Interviewer: Our target is UPF0235 protein DRH90_22000, a bacterial protein, and the sequence here may be only one domain of it. The chosen site is crowded with lysines and arginines, yet it also has a stretch rich in proline and alanine. So a small helical binder has to answer positive charge in one place and greasy surface in another. What are we starting from? The target's sequence is: MLKIDADKIGLKFNIYVQPRSSRNQVVGLHGDALKVKIKAPPVEGAANKMCIAVLAKALNVPKSAVEIVSGHSARTKRLLIQTARVDDTDKEIKRIKMAIRSLGSAQK
The binder's starting sequence, 76 residues long, is: SEAELAAEYEASGDEAFALYERIRGRVETEAQLARYESLGERRDALEDASDPPNLAPLIAFFEEDKAFYEQILREQ

The predicted pose of the binder on its target:
């Protein structure tokens, strides 16, 4: 089951990264983490940069709102989606949380 | 034997990932890049062949993957 931790800074959850994939896509769950397939060249930082891009697009948030807070060199990474925008913050947090859960429930 | 297979799968995957992290910036030739991409496509095909994926072929894949990474690290 996907675990989402919420506080005033934003929403935190784990992803499980599969590098060297043929596509960039959130593909469901691995344990309690979102499984993310990453196609990136074998270059320093490219996989982490693509993770940020894939999640930003999937959650419809700017890339600057997405941060890897731990696990930069690990398969399981902890992400933060920064939600500190003042306007419509409650509505935006609910939208993003539901989008994260929807990605975890997507079957395919 | 099922639990043993699952544990082997996770351990082998962790080992392959650790080597993957070390080869960044060292895949330099067209042949190495082609092999890198071909192995990735094969992993996706193995995972997509069944739901849930069959772990034995994936464990065998991780051994091939690790051998490729080790070859890169030894050369140069």
């Amino acid at each position: 089951m996907l675990k989402i931790d919420a506080d005033k800074i934003g929403l935190k959850f784990n992803i499980y990264v599969q590098p060297r994939s043929s596509r960039n896509q959130v593909v469901g769950l691995h344990g309690d983490a979102l499984k993310v397939k990453i196609k990136a060249p074998p270059v320093e930082g490219a996989a982490n940069k693509m993770c940020i891009a894939v999640l930003a697009k999937a959650l419809n948030v700017p890339k600057s709102a997405v941060e890897i807070v731990s696990g930069h060199s690990a398969r399981t990474k902890r992400l933060l989606i920064q939600t500190a925008r003042v306007d419509d913050t409650d509505k935006e947090i609910k939208r993003i949380k539901m989008a994260i859960r929807s990605l975890g429930s997507a079957q395919k | 034997s099922e639990a043993e297979l699952a544990a082997e799968y996770e351990a082998s995957g962790d080992e392959a990932f650790a080597l993957y992290e070390r080869i960044r910036g060292r895949v330099e030739t067209e042949a190495q890049l082609a092999r890198y991409e071909s192995l990735g496509e094969r992993r996706d095909a193995l995972e997509d062949a069944s739901d849930p994926p069959n772990l034995a072929p994936l464990i065998a894949f991780f051994e091939e993957d690790k051998a490729f990474y080790e070859q890169i690290l030894r050369e140069q």

Designer: That starting binder is our first template, meaning the best design so far. Each candidate changes the current template, and replaces it only if it ranks better. Everything we say about structure and binding is computed; none of it has been measured.

Interviewer: Start with helix 3 of the binder. Weaker or stronger: the binder with D65→H?

Designer: Weaker, according to the prediction, so the template stays as it is. In the template, the binder's D65 forms a salt bridge with the target's R20. For H65 the model offers no placement we can rely on. A likely reason is charge: aspartate is negative and suits an arginine, while histidine is neutral or positive.

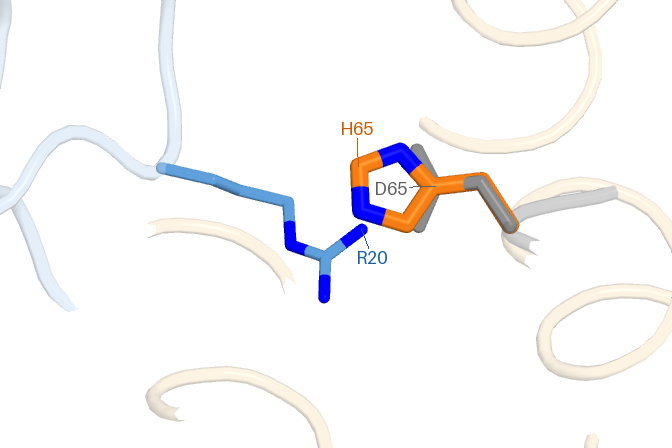
D65→H, laid onto the earlier design's pose, with the old side chain in gray, the new one in orange and the target's R20 in blue. Here and below, any dashes link polar atoms that lie close in one sampled model; the text follows the consensus of the predictions, so the two can differ.

Interviewer: The next candidate pairs two substitutions, V27→I in a loop and F68→W in helix 3. I would like to ask whether together they are bad news for the binding of the binder.

Designer: Yes, they are predicted to be bad news, and the template is kept. V27 sits against the target's P42, and F68 only grazes R20. Neither new side chain gets a dependable position. Both substitutions add bulk, which may be hard to fit, but the pair can't tell us which one does the harm.

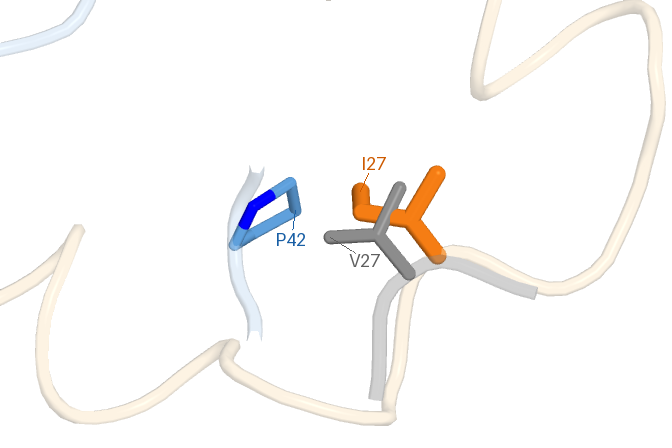
V27→I in the binder, near the target's P42.

Interviewer: Now helix 1. If the binder carried F17→Y, would its binding to the target get stronger?

Designer: No, predicted binding would stay about the same, and the template doesn't change. F17 lies against the target's P19, S73, A74 and R75. Y17 keeps all four contacts and adds a hydrogen bond to K77. Elsewhere, the binder's Y20 gains contact with A47, while D44 loses its salt bridge with R23. That loss may offset the gains.

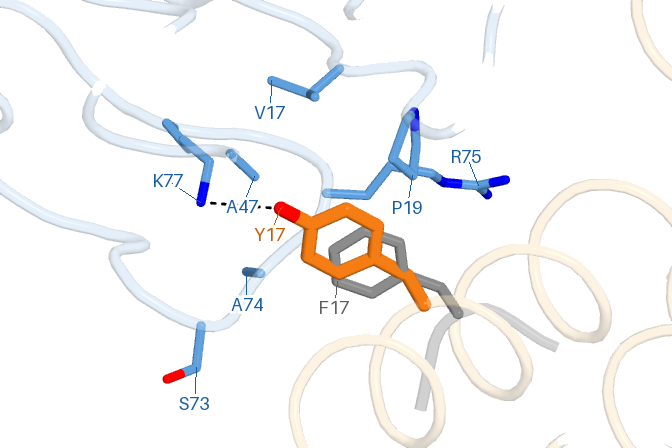
F17→Y in the binder, with the target's V17, P19, A47, S73, A74, R75 and K77.

Interviewer: Y36 is in the middle of helix 2. With Y36→V, is binding to the target tightened or loosened?

Designer: Loosened, by the model's reckoning, so the template stands. Y36 touches the target's R20 and P42, and its side chain hydrogen-bonds to the backbone of A40. Its own backbone also bonds to R20. With V36 the model no longer gives a trustworthy interface. Valine is smaller and has no hydroxyl, so it can't replace that side-chain hydrogen bond.

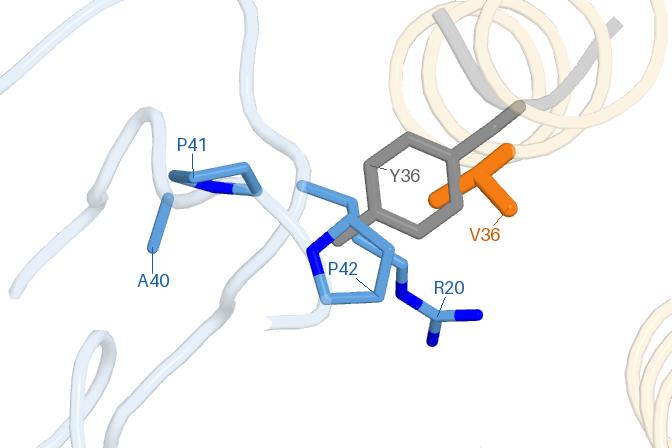
Y36→V in the binder, with the target's R20, A40, P41 and P42.

Interviewer: Then a gentler change at the same place, one that keeps the ring. Does Y36→F weaken or strengthen binding to the target?

Designer: It weakens it, the prediction says, and again the template is kept. Phenylalanine differs from tyrosine only by the missing hydroxyl, yet F36 has no reliable pose either. Since both replacements lack that hydroxyl, the hydrogen bond to A40's backbone probably matters here, and an aromatic ring alone doesn't make up for it.

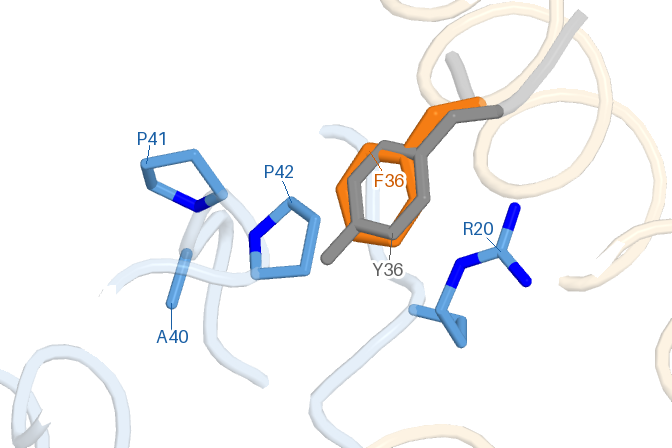
Y36→F in the binder, with the target's R20, A40, P41 and P42.

Interviewer: F17→Y comes back, this time joined by R43→Q in helix 2. Weaker or stronger: the binder with both?

Designer: Stronger, as predicted, and this candidate becomes the new template. Y17 makes the same contacts as before, including the bond to K77. R43 touches the target's Q18 but sits close to R75, another positive charge. Q43 keeps Q18 and removes the repulsion. Y9 also gains contact with H30, although some contacts to R20 and R23 are lost. F17→Y made little difference alone, so R43→Q probably contributes, but it was never tried by itself.

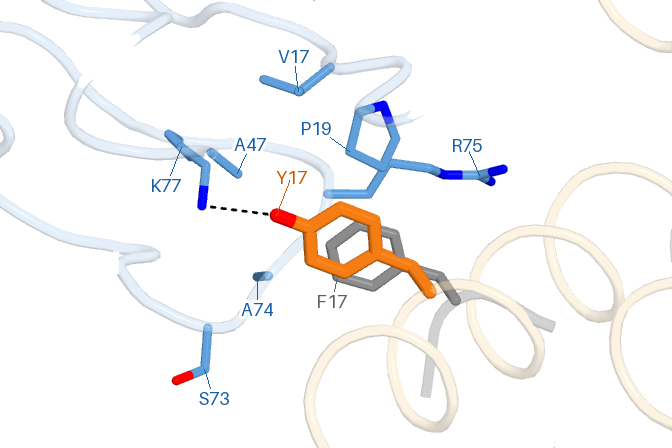
F17→Y in the binder, with the target's V17, P19, A47, S73, A74, R75 and K77.

Interviewer: From that template, take Y17→L together with D51→N, a loop position. Is the pair bad news for the binding of the binder?

Designer: Yes, very bad news in the prediction: a large drop, and the template is unchanged. Y17 had its four neighbors and the bond to K77, while D51 hardly met the target's Q107. Neither L17 nor N51 is placed with any certainty. Phenylalanine and tyrosine ranked alike at 17, so losing the aromatic ring may be what hurts, though the two substitutions aren't separated.

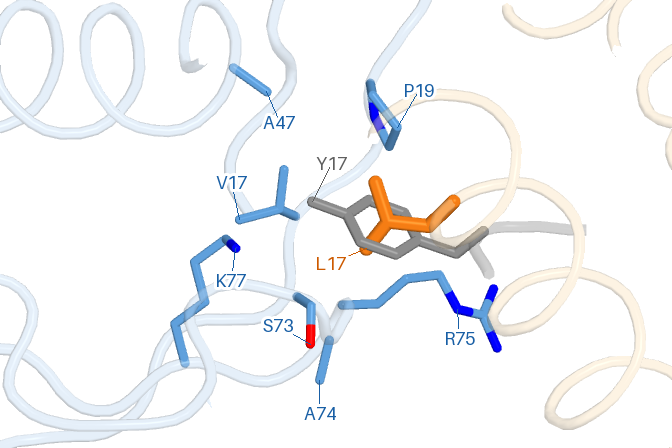
Y17→L in the binder, with the target's V17, P19, A47, S73, A74, R75 and K77.

Interviewer: In helix 2, E47 faces lysines. If the binder carried E47→D, with the same charge on a shorter side chain, would its binding to the target get stronger?

Designer: Yes, it is predicted to get stronger, and E47→D joins the template. E47 forms salt bridges with the target's K35 and K37. D47 keeps both and adds one with K108, and its backbone hydrogen-bonds to K108 too. The shorter acid seems to let the binder engage one more lysine. Y9 also gains a hydrogen bond to Y16, and Y20 regains contact with R20.

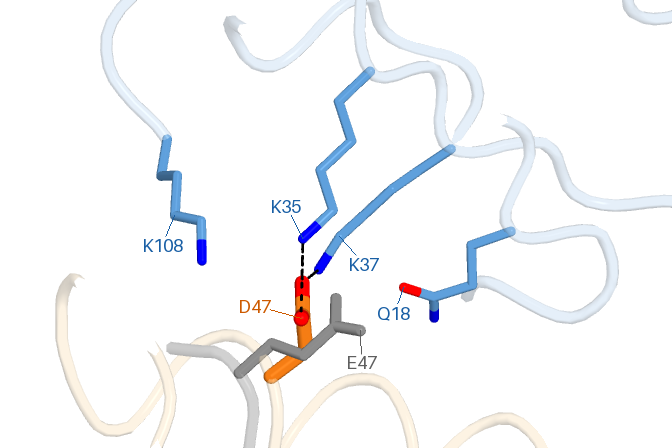
E47→D in the binder, with the target's Q18, K35, K37 and K108.

Interviewer: Now both D47→S and D65→S, two acids exchanged for serine. With them, is binding to the target tightened or loosened?

Designer: Loosened, and by a wide margin in the prediction, so the template remains. D47 was paired with K35, K37 and K108, and D65 with R20. The model finds no credible position for either serine. Serine is polar but uncharged, so it can't form those salt bridges. How the damage divides between the two sites is unknown.

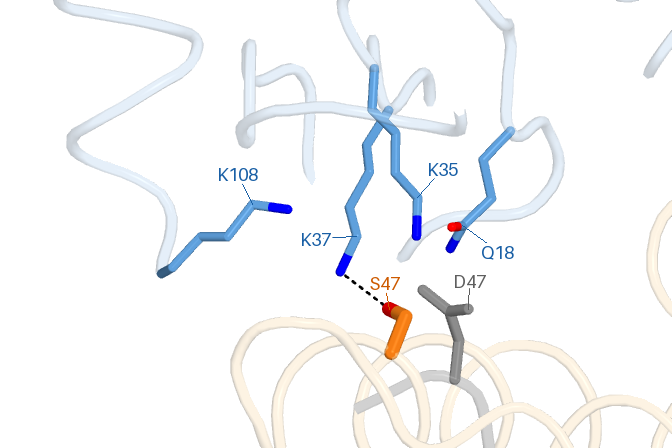
D47→S in the binder, with the target's Q18, K35, K37 and K108.

Interviewer: F61 is in helix 3. Does F61→Q weaken or strengthen binding to the target?

Designer: Neither; the prediction holds steady, and so does the template. Neither F61 nor Q61 has a lasting contact with the target, which fits the flat result. Two contacts elsewhere do go, Y20 with A47 and Y36 with P41, without any clear cost.

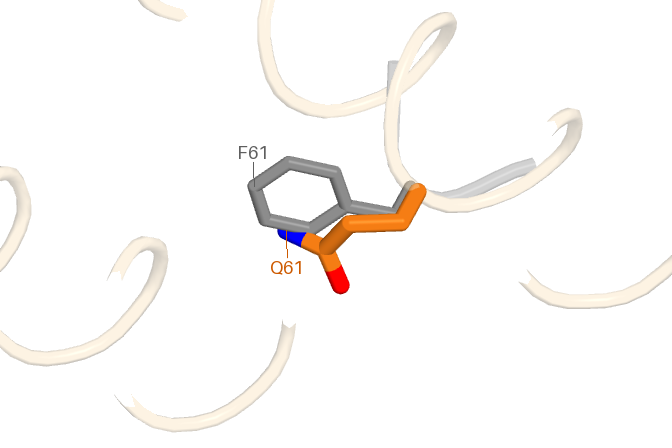
F61→Q in the binder, with no target residue close enough to be drawn.

Interviewer: Next come two loop substitutions, R24→E and P53→V. Weaker or stronger: the binder with both?

Designer: Neither, in the model's ranking, and the template is retained. R24 leans on the target's V43 and E44. E24 touches those and P42, and hydrogen-bonds to the backbone of G45. But it also brings a negative charge beside E44, which may cancel the benefit. P53 had only a glancing contact with K108, and V53 has none that lasts.

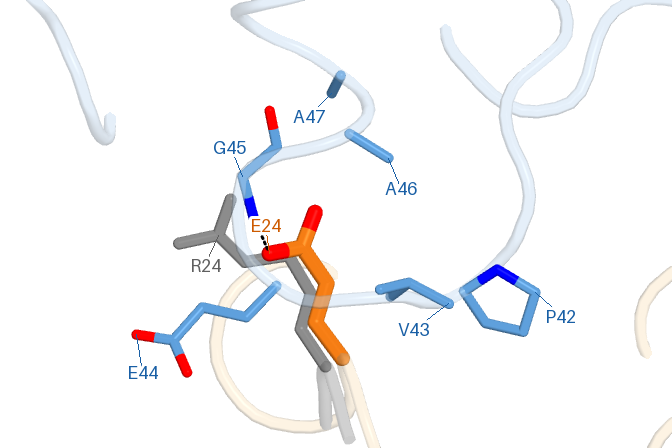
R24→E in the binder, with the target's P42, V43, E44, G45, A46 and A47.

Interviewer: Back to helix 1, then. Is Y20→W bad news for the binding of the binder?

Designer: No, neither good nor bad as predicted, and the template keeps its tyrosine. Y20 rests on the target's P19, R20 and A47. W20 covers the same three and reaches A40, while Y36 loses P41. Both are large aromatic residues, so a similar result is reasonable.

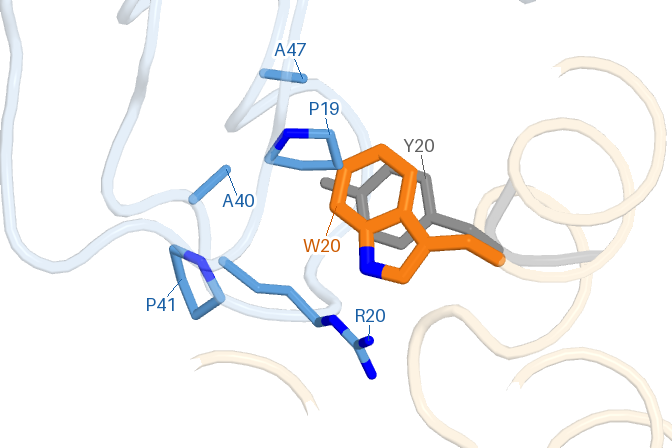
Y20→W in the binder, with the target's P19, R20, A40, P41 and A47.

Interviewer: What about E10→H and Y20→I together, both in helix 1? If the binder carried them, would its binding to the target get stronger?

Designer: No, it is predicted to weaken instead, and the template stays. E10 has a salt bridge and a backbone hydrogen bond to the target's R75, plus a hydrogen bond to H30. H10 keeps the backbone bond and touches H30, but loses the salt bridge. I20 holds on to R20 and gives up P19 and A47. Y36 also loses its bond to A40's backbone. Losing the acid opposite R75 is a plausible cause, but the pair leaves the blame open.

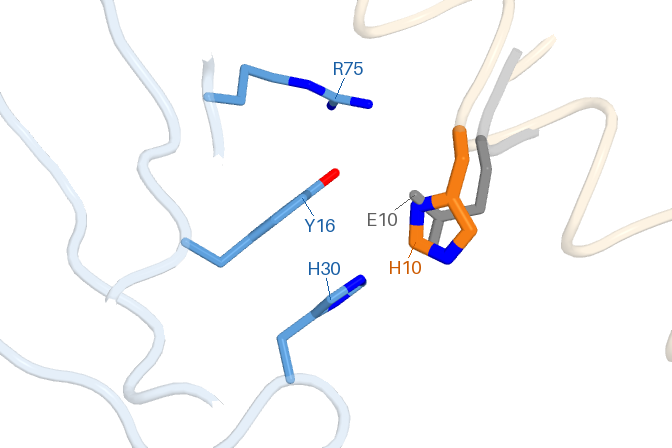
E10→H in the binder, with the target's Y16, H30 and R75.

Interviewer: Two neighbors in helix 2 change next, Q43→T and D44→V. With both, is binding to the target tightened or loosened?

Designer: Loosened, and heavily, in the prediction; the template is untouched. Q43 touches the target's Q18. D44 does much more: it hydrogen-bonds to Q18, S21 and S22, including S22's backbone, and forms a salt bridge with K37. Neither replacement is placed reliably. Valine has neither charge nor hydrogen-bonding groups in its side chain, so D44→V is the likelier culprit, though that isn't isolated.

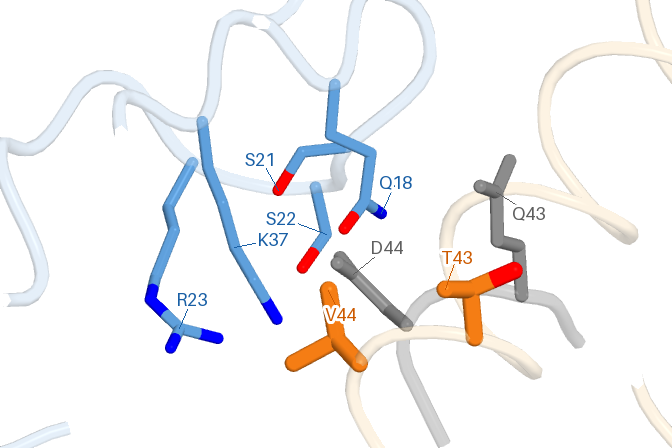
Q43→T and D44→V, laid onto the earlier design's pose, with the target's Q18, S21, S22, R23 and K37.

Interviewer: R24 again, but with a greasy side chain. Does R24→L weaken or strengthen binding to the target?

Designer: It strengthens it, and by a large step in the prediction, so L24 enters the template. R24 touched V43 and E44; L24 touches both and P42. E24 reached P42 as well without ranking higher, so that contact alone can't be the reason. More likely an uncharged, nonpolar side chain suits the proline and valine better. The gain comes even though Y20 loses R20 and A47.

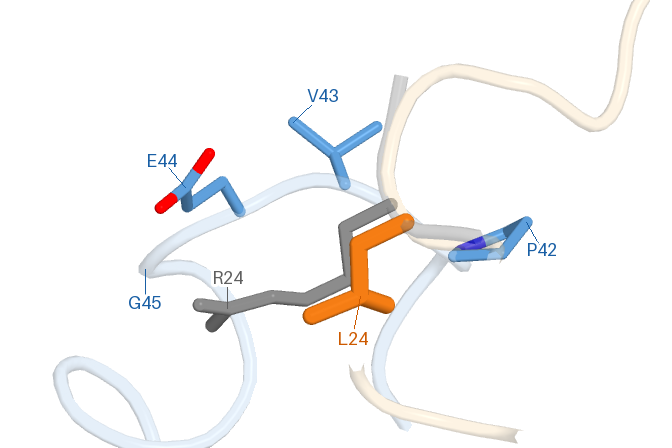
R24→L in the binder, with the target's P42, V43, E44 and G45.

Interviewer: With L24 in place, take E37→V in helix 2. Weaker or stronger?

Designer: Neither, by the prediction, and the template stays put. Position 37 has no steady contact with the target before or after. Y36 does lose its backbone hydrogen bond to R20, but the ranking hardly registers it.

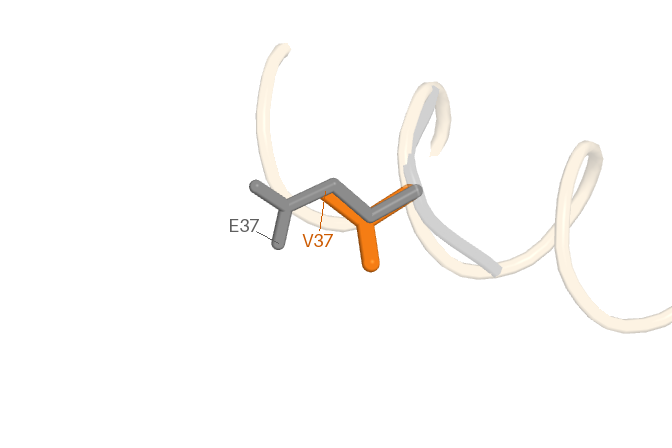
E37→V in the binder, with no target residue close enough to be drawn.

Interviewer: And Y9→A, near the start of helix 1: is it bad news for the binding of the binder?

Designer: Yes, the prediction is much worse, and the template is kept. Y9 hydrogen-bonds to the target's Y16 and lies against H30. A9 has no steady contact at all, and Y36 also loses P41. Alanine has neither the ring nor the hydroxyl, so it probably can't replace either interaction.

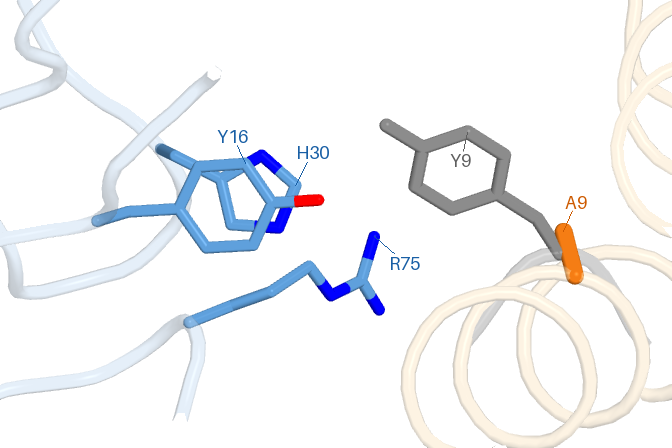
Y9→A in the binder, with the target's Y16, H30 and R75.

Interviewer: So which design ends up best?

Designer: The template with L24, which carries F17→Y, R43→Q, E47→D and R24→L. It is predicted to bind far better than the start, though whether it really binds is unknown. Its sequence is: SEAELAAEYEASGDEAYALYERILGRVETEAQLARYESLGERQDALDDASDPPNLAPLIAFFEEDKAFYEQILREQ

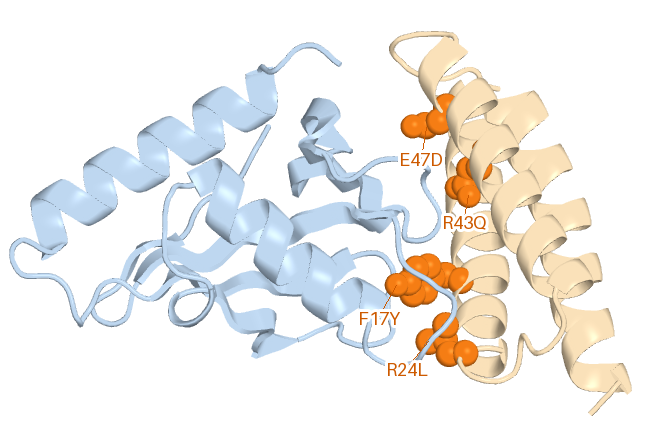
The whole final complex, with the target in pale blue, the binder in pale orange, and the side chains that differ from the start as orange spheres.

Interviewer: What, then, does this target want from a binder?

Designer: The predictions favor acids opposite its positive residues. D65 answers R20, and histidine there ranks worse. D47 faces K35 and K37, where aspartate beats glutamate. E10 and D14 pair with R75, while D44 and D48 serve the K37 region. The serine and valine losses at 47 and 44 point the same way, but came in pairs. Positive charge near R75 looks best avoided, with the caution that R43→Q was only tried alongside F17→Y.

The greasy stretch asks for something else. At 24, facing P42, V43 and E44, leucine is strongly favored over arginine or glutamate. Tyrosine is favored at 36, where both valine and phenylalanine fail, and at 9, where alanine costs a great deal. Position 17 accepts phenylalanine or tyrosine, and position 20 tyrosine or tryptophan; the smaller aliphatic residues tried at each ranked worse, but only with a second substitution. Positions 37 and 61 touch little and tolerate change, so effort is better spent on the contacts above.